# A minibinder against NUDT14, residue by residue

The target was the uridine diphosphate glucose pyrophosphatase NUDT14 from Polyneoptera, or possibly one domain of it.

Target sequence: MHIILCTVRKNLPSRGKMDRVQEITLSSLCDSDFVKPFRMNYTQNGIEKIWDLIKIHNSVSIFIYNTTRNVLVFVKQFRPAVYLASIPEHDRGMKIDTSKYPPESGITLELCAGIVDKDLPLEEIARTEVLEECGYDVPVSKFERIIAYRSGIGVSGDKQTIFYTEVTDNMKVGEGGGNLEEGEFIEVVEMTIPEAKKYVDKGTVQSPGAFIFALFWFFQNKCTS

Starting sequence of the 63-residue minibinder: LPEPKGNRKMSPEMAALYFEFADMLENGEATPQARRALRAALDYYGRRYGIKSPEHLRRKLRQ

Modelled complex:
């Protein structure tokens, strides 16, 4: 029941905007549940080697095609890493000046996605993410695996799996927007196929490679004429 | 129709994307359909920016 009666719970905040990001500061990372550095020491062909690594979660991403209205369903969100990458080192003091560096510079267009942090079939994780982020309740049987590949092969080696699914308007049971109780602020974005074709032709995009690849996969395999 | 061969400069972000597609093609668990899509993407951006291969792009970036 999306009764959004979750939104009528007295202590839940109103869903905010993904770009209402304030009071940004940087500090040294001393301990993290999400980014775990390691040093591997090993011998290869008689040579002793050291390789510094970062352990991060695997992930799933879902390319969604709404066949009722012939639109592609994507998400936008604020990505701190993208925001920080746009700021020169000399302006990365203890506090970031958001009037000089607006948070909009950290907004990305992405596939619906989530990390693999539970021991569940990947299709179940994908279903949960599509429901939470985009509001569609999709049976696990409707997920088609496009590719699985190793990302960050010099550092993390995390596995990314991309799914394809088709939805209809009557599968929409909520507004999406991500899990508010976990602090997610995600905007659902729909693009027509012509709009997506124009997007891949831009000279600069704020989208991960998996997003652009999935568009080419869709054009090659799901678009006729 | 191919893009005109020209003076378009590939941004660092597009260069990283091109290398990522090449890496996915070489190291991914890809169906023939996924491989065709990766090749189509590499061909599209290669034509747009005058890039013949990942090695060609590496040489241009060393300048």
């Amino acid at each position: 029941m999306h009764i959004i009666l979750c939104t009528v719970r007295k202590n839940l905040p109103s869903r905010g905007k993904m770009d209402r990001v304030q009071e940004i500061t940087l500090s040294s990372l001393c301990d993290s549940d999400f980014v775990k550095p390691f040093r591997m020491n090993y011998t290869q062909n008689g040579i002793e080697k050291i390789w510094d690594l970062i352990k991060i979660h695997n992930s799933v991403s879902i390319f969604i095609y709404n066949t009722t209205r012939n639109v592609l369903v994507f998400v936008k969100q604020f990505r701190p890493a993208v925001y920080l990458a746009s700021i020169p080192e000399h302006d990365r003091g203890m506090k970031i000046d958001t009037s000089k560096y607006p948070p909009e510079s950290g907004i990305t267009l992405e596939l619906c996605a989530g990390i693999v942090d539970k021991d569940l079939p990947l299709e179940e994780i994908a279903r949960t993410e599509v429901l939470e982020e985009c509001g569609y309740d999709v049976p696990v049987s409707k997920f088609e695996r496009i590719i699985a590949y190793r990302s960050g092969i010099g550092v993390s080696g995390d596995k990314q799996t991309i799914f394809y699914t088709e939805v209809t308007d009557n599968m929409k049971v909520g507004e999406g927007g991500g899990n508010l109780e976990e602090g997610e602020f995600i905007e659902v974005v729909e693009m027509t196929i012509p709009e997506a074709k124009k997007y891949v032709d831009k000279g600069t995009v704020q989208s991960p490679g998996a997003f652009i690849f999935a568009l080419f996969w869709f054009f090659q395999n799901k678009c006729t004429s | 129709l191919p893009e005109p061969k020209g003076n378009r400069k590939m941004s660092p972000e597009m260069a990283a994307l091109y290398f990522e597609f090449a890496d996915m093609l070489e190291n991914g668990e890809a169906t023939p359909q996924a491989r065709r899509a990766l090749r189509a993407a590499l061909d599209y951006y290669g034509r747009r920016y005058g890039i013949k291969s990942p090695e060609h792009l590496r040489r241009k970036l060393r300048q």

The site on the target comprised a helix bearing Gly209, Ile212, Phe213, Phe216 and Trp217, the preceding stretch from Val200 to Pro208, and a strand from Ile146 to Arg150. The binder met it with two helices and their connecting loop.

Nothing here was measured: all structures and outcomes came from computational prediction. Each variant carried one binder substitution and was compared with the current lead, the best design up to that point.

## The binder's helices and N-terminus

Binder Tyr45 to Val altered a residue in the second helix that hydrogen-bonded to the backbone of target Val200 and lay against Ile212 and Phe216. With this substitution, binding was expected to decrease sharply relative to the starting design. The model could not place the binder with confidence, so no new contacts could be assigned. Valine probably lacked both the reach of the ring and the bonding ability of its hydroxyl.

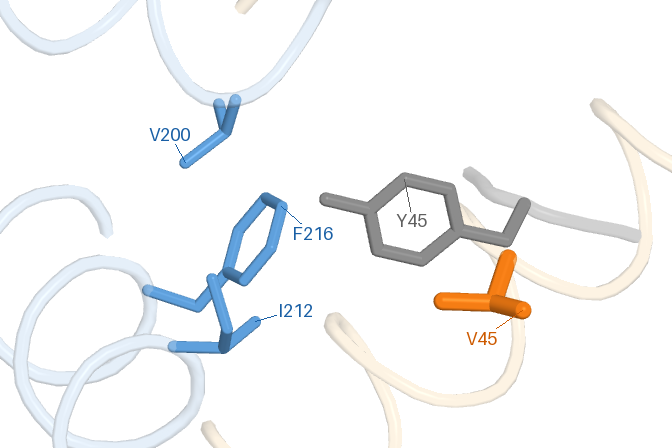
Tyr45 to Val is shown with the old side chain in gray, the new one in orange, and target Val200, Ile212 and Phe216 in blue. Throughout, dashed lines are the polar contacts of just the one model drawn; the text counts only contacts that most of the models share.

Leu17 to Ile, in the binder's first helix, changed a side chain that rested on target Gly209 and Ile212. After the change, the binder showed a predicted gain in affinity and became the current lead. Ile17 touched only Gly209, so added contact did not explain the gain. Its branching may have better suited the surface beside a glycine.

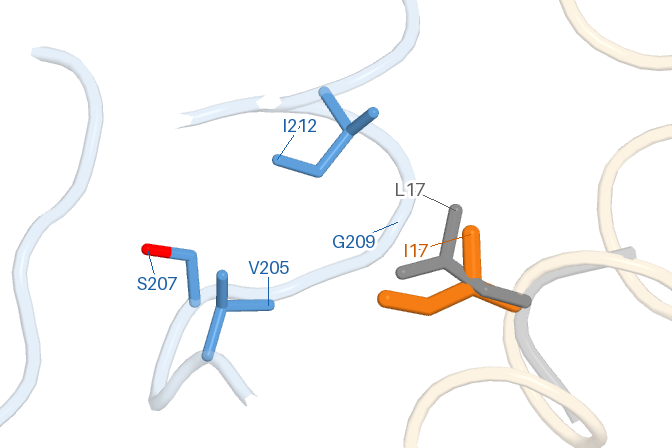
Leu17 to Ile is shown with target Val205, Ser207, Gly209 and Ile212.

Tyr49 to His replaced a residue in the second helix that only grazed target Gly203. The prediction was that this variant bound worse, and Tyr49 stayed. Histidine made no consistent contact with the target, but so marginal an original contact offered little explanation for the loss.

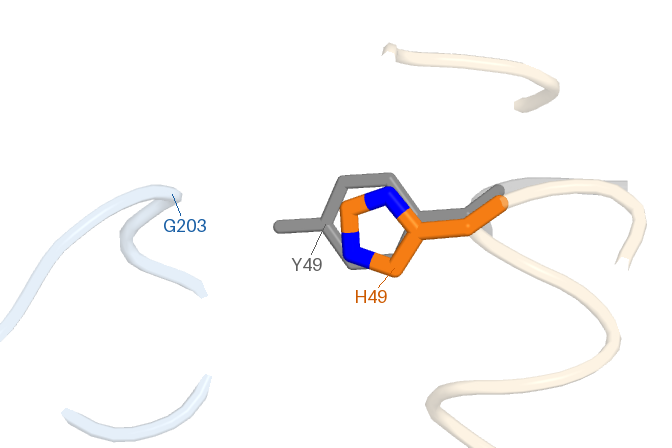
Tyr49 to His is shown with target Gly203.

Leu1 to Phe enlarged the binder's N-terminal residue, which touched target Lys197, Phe216 and Phe219. With Phe1 in place, modelled binding was plausibly about the same, and the lead kept leucine. The ring met Val200 instead of Lys197 and retained both phenylalanines, suggesting that either hydrophobic side chain could cover this patch.

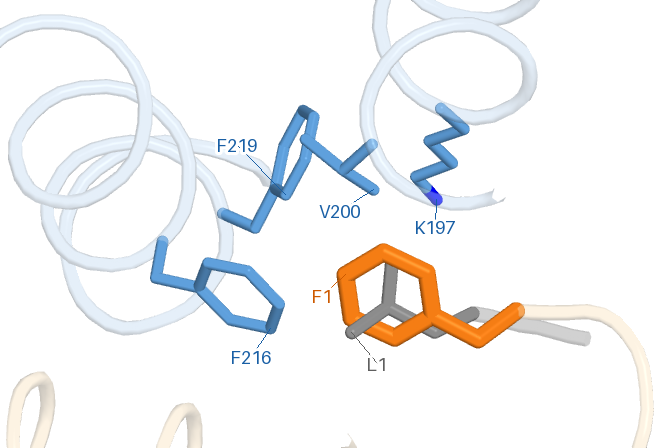
Leu1 to Phe is shown with target Lys197, Val200, Phe216 and Phe219.

## Along the binder's second helix

Ala34 to Ser added a hydroxyl to a small binder residue lying against target Phe213. For this substitution, the model expected binding to rise, and Ser34 joined Ile17 in the current lead. Serine kept the Phe213 contact and hydrogen-bonded to the backbone of target Ile146, while binder Glu29 settled against target Ala148. The hydroxyl probably secured the target's strand while demanding little extra room.

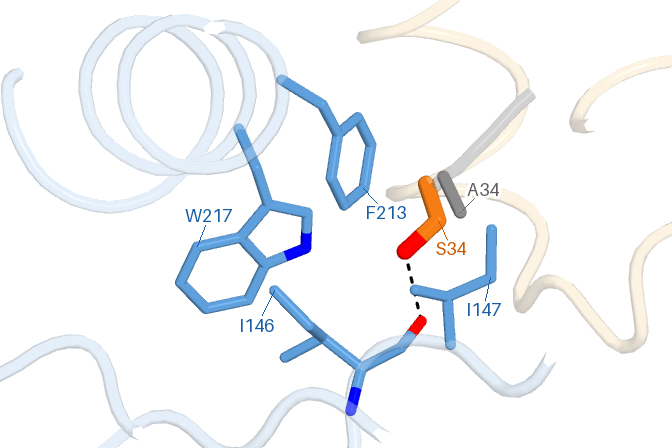
Ala34 to Ser is shown with target Ile146, Ile147, Phe213 and Trp217.

Gln33 to Glu put a negative charge on a binder side chain that touched target Asn221. Once it was made, binding was expected to stay level with the current lead, which was retained. Glu33 still touched Asn221, so that contact apparently did not require the glutamine amide.

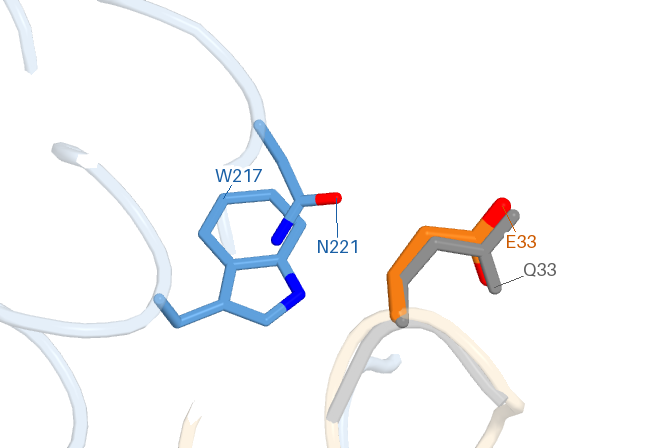
Gln33 to Glu is shown with target Trp217 and Asn221.

Tyr45 to Met placed a flexible chain where the binder's tyrosine contacted target Val200, Ile212 and Phe216 and bonded to the Val200 backbone. A large loss in predicted affinity followed, and the variant was set aside. Met45 found no lasting hold on the target. Elsewhere, binder Met14 reached target Gly203, and binder Met24 left target Ile147. Together with the valine result, this suggested that hydrophobicity alone could not replace tyrosine, although neither variant separated the ring's role from the hydroxyl's.

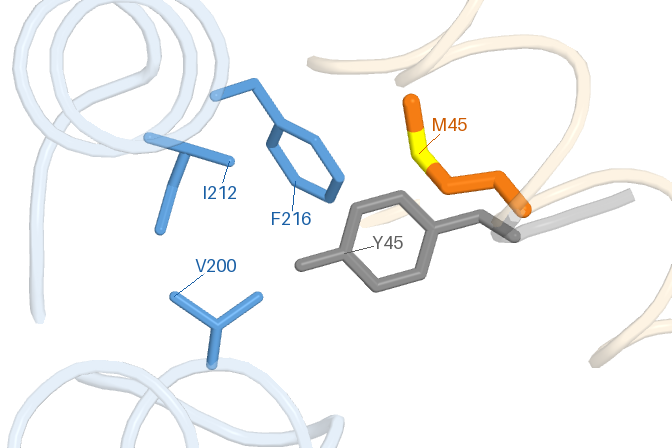
Tyr45 to Met is shown with target Val200, Ile212 and Phe216.

Leu38 to Met removed the branch from a binder side chain that leaned on target Phe213. In short, the variant was computed to bind far worse, and Leu38 stayed. Met38 still touched Phe213, but hydrogen bonds from binder Glu20 to target Tyr149 and between the backbones of binder Glu29 and target Ala148 disappeared. Binder Met24 also lost target Ile147. Leucine's shape may have held the binder in register with the strand.

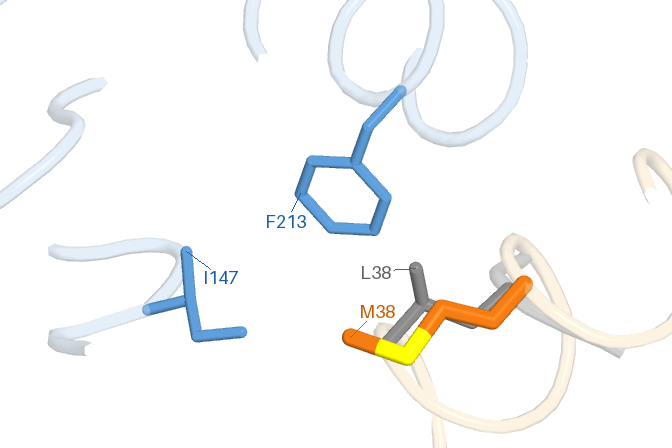
Leu38 to Met is shown with target Ile147 and Phe213.

Gln33 to Lys brought a positive charge to the binder position beside target Asn221. With lysine in place, the binder plausibly bound about as well in the model, and the lead was unchanged. Lys33 kept the Asn221 contact despite lying near the like charge of target Lys222. Tolerance of both charges suggested a peripheral position where water screened the side chain.

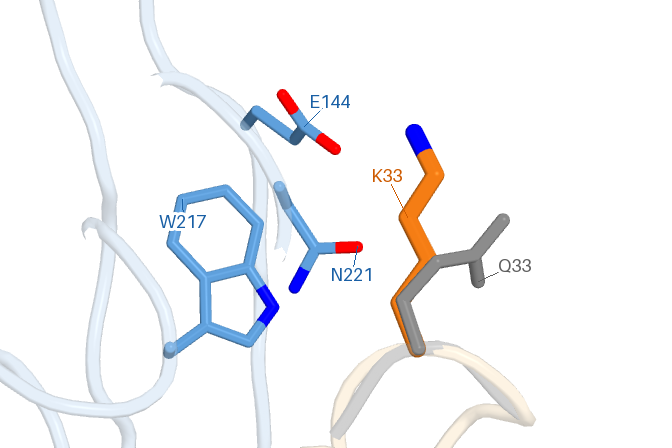
Gln33 to Lys is shown with target Glu144, Trp217 and Asn221.

## The target's aromatic face and adjoining strand

Phe21 to Leu trimmed a residue in the binder's first helix that spanned target Gly209, Ile212 and Phe213. Here the model expected binding to rise, and Leu21 was carried forward with Ile17 and Ser34. Leucine itself touched only Phe213. However, binder Ser11 gained a hydrogen bond to target Thr204, and binder Met14 and Ile17 met target Gly203 and Ile212, respectively, while binder Ala40 drew away from target Gln220. The smaller side chain probably let the first helix settle closer to the target's loop.

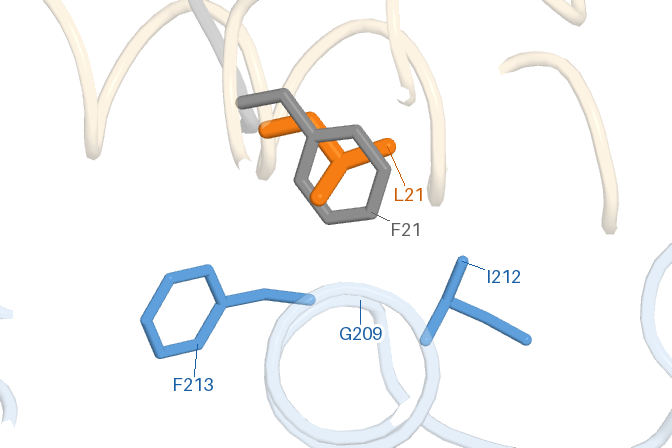
Phe21 to Leu is shown with target Gly209, Ile212 and Phe213.

Glu29 to Thr changed a binder loop residue that formed a salt bridge with target Lys159, touched Ala148 and shared a backbone hydrogen bond with it. With this change, binding was expected to remain level, and the current lead kept Glu29. Thr29 preserved only the backbone bond. Binder Glu13 met target Thr204, while binder Ser11 and Glu20 lost their respective hydrogen bonds to target Thr204 and Tyr149. The salt bridge seemed to contribute little, as is common for exposed ion pairs.

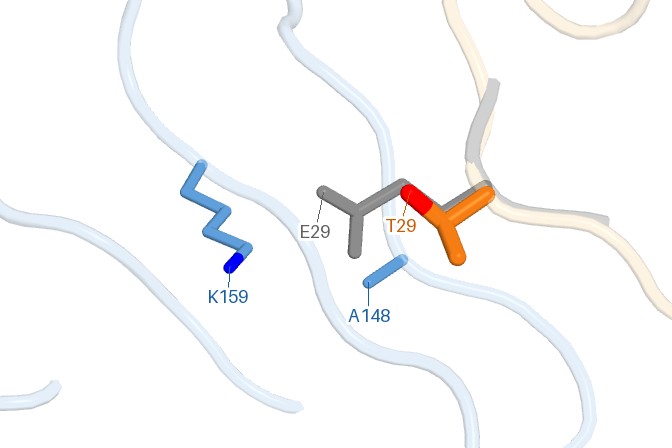
Glu29 to Thr is shown with target Ala148 and Lys159.

Ala40 to Trp introduced a bulky ring into the binder's second helix, where alanine had scarcely reached target Phe216 and Gln220. Afterward, predicted affinity was on a par with the current lead, so alanine remained. Trp40 lay against target Phe216, Phe219 and Gln220. Binder Leu1 reached target Lys197 and binder Gln33 made a backbone hydrogen bond to Gln220, but binder Ala37 lost Phe216. The new packing may simply have displaced existing packing.

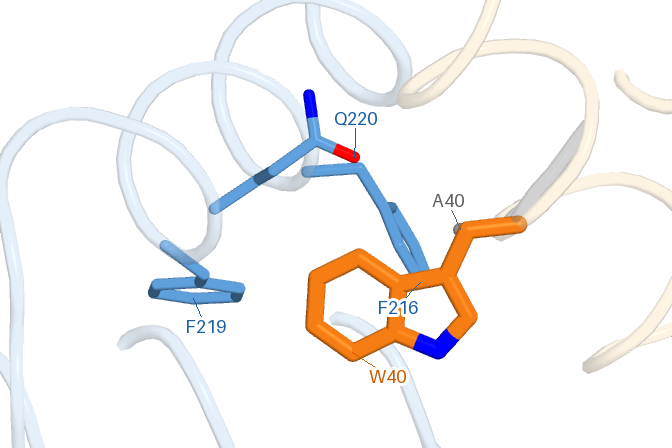
Ala40 to Trp is shown with target Phe216, Phe219 and Gln220.

## The flanks of the target's helix

Ile17 to Tyr enlarged the binder residue that now sat on target Gly209 and Ile212. This variant was predicted to bind much worse and was not kept. Tyr17 contacted target Val205, Pro208 and Ile212 but left Gly209. Although binder Leu1 gained target Lys197, binder Ser11 lost its hydrogen bonds to target Gly203 and Thr204, and binder Glu20 lost its bond to the backbone of target Ala210. The ring probably propped the first helix away from a surface that accommodated leucine and favored isoleucine.

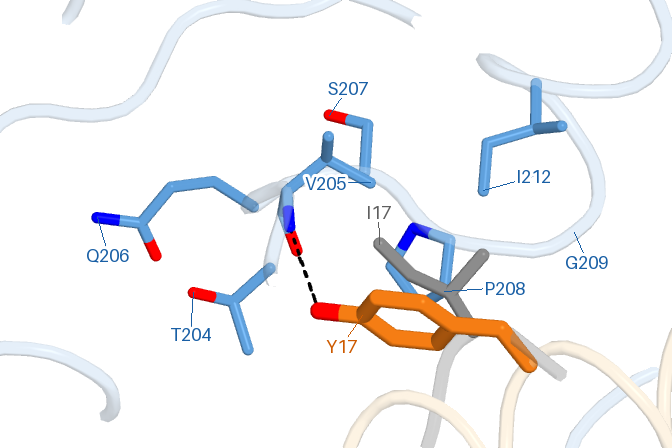
Ile17 to Tyr is shown with target Thr204 through Gly209 and Ile212.

Ser34 to Glu lengthened and charged the binder residue that bonded to the backbone of target Ile146 and touched Phe213. With glutamate there, the model indicated that binding was plausibly far weaker, and Ser34 stayed. Glu34 pressed against Ile146, Phe213 and Trp217 without the hydrogen bond, and binder Ala37 lost target Phe216. Burying a carboxylate in a nonpolar space that fitted alanine or serine was the likely cost.

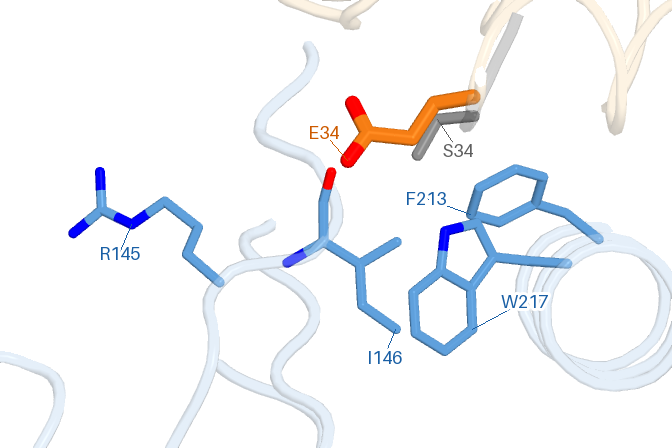
Ser34 to Glu is shown with target Arg145, Ile146, Phe213 and Trp217.

Tyr44 to Leu replaced a residue in the binder's second helix that hydrogen-bonded to target Asp201 and rested against both Asp201 and Phe216. For this variant, the model expected binding to fall steeply, and tyrosine was retained. Leu44 kept only Phe216, and its neighbor Tyr45 lost packing against target Val200 and Phe216. The backbone of target Gly203 bonded to binder Tyr49 instead of Ser11, and binder Met14 met target Thr204. Tyr44 probably both anchored Asp201 and helped position Tyr45.

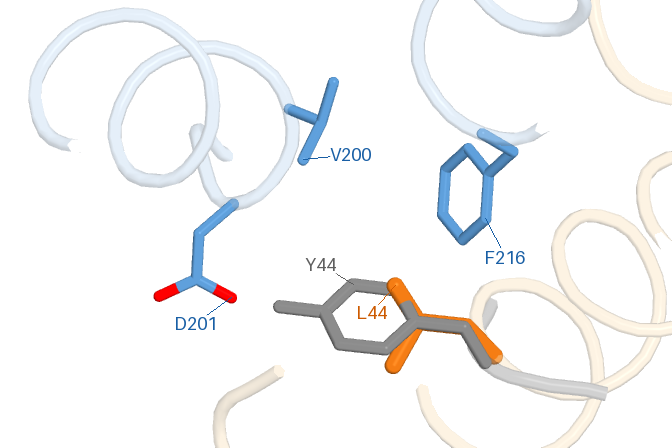
Tyr44 to Leu is shown with target Val200, Asp201 and Phe216.

## The interface as a whole

The best design combined Leu17 to Ile, Phe21 to Leu and Ala34 to Ser. It was predicted to bind far better than the starting design, and its interface was modelled with confidence.

Final sequence: LPEPKGNRKMSPEMAAIYFELADMLENGEATPQSRRALRAALDYYGRRYGIKSPEHLRRKLRQ

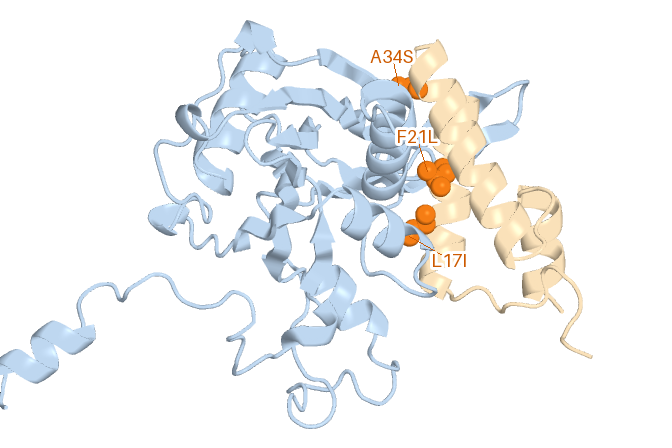
The final complex is shown with the target in pale blue, the binder in pale orange, and side chains that differ from the start as orange spheres.

The predictions favored a binder with tyrosines at positions 44 and 45, each pairing ring contact on target Phe216 with a hydrogen bond, to Asp201 and the Val200 backbone respectively. They also favored branched aliphatic side chains against the target's helix: binder Ile17 over Gly209 and Ile212, and binder Leu21 and Leu38 on Phe213. Binder position 34 did best with a small hydroxyl side chain able to reach the backbone of target Ile146.

Binder positions 1, 29, 33 and 40 tolerated the substitutions tried, without predicted benefit. The predictions argued against aliphatic replacements at 44 or 45, aromatic bulk at 17 or 21, glutamate at 34, methionine at 38 and histidine at 49. Overall, they favored side chains that fitted the available space and preserved their neighbors' contacts over those that merely touched more of the target.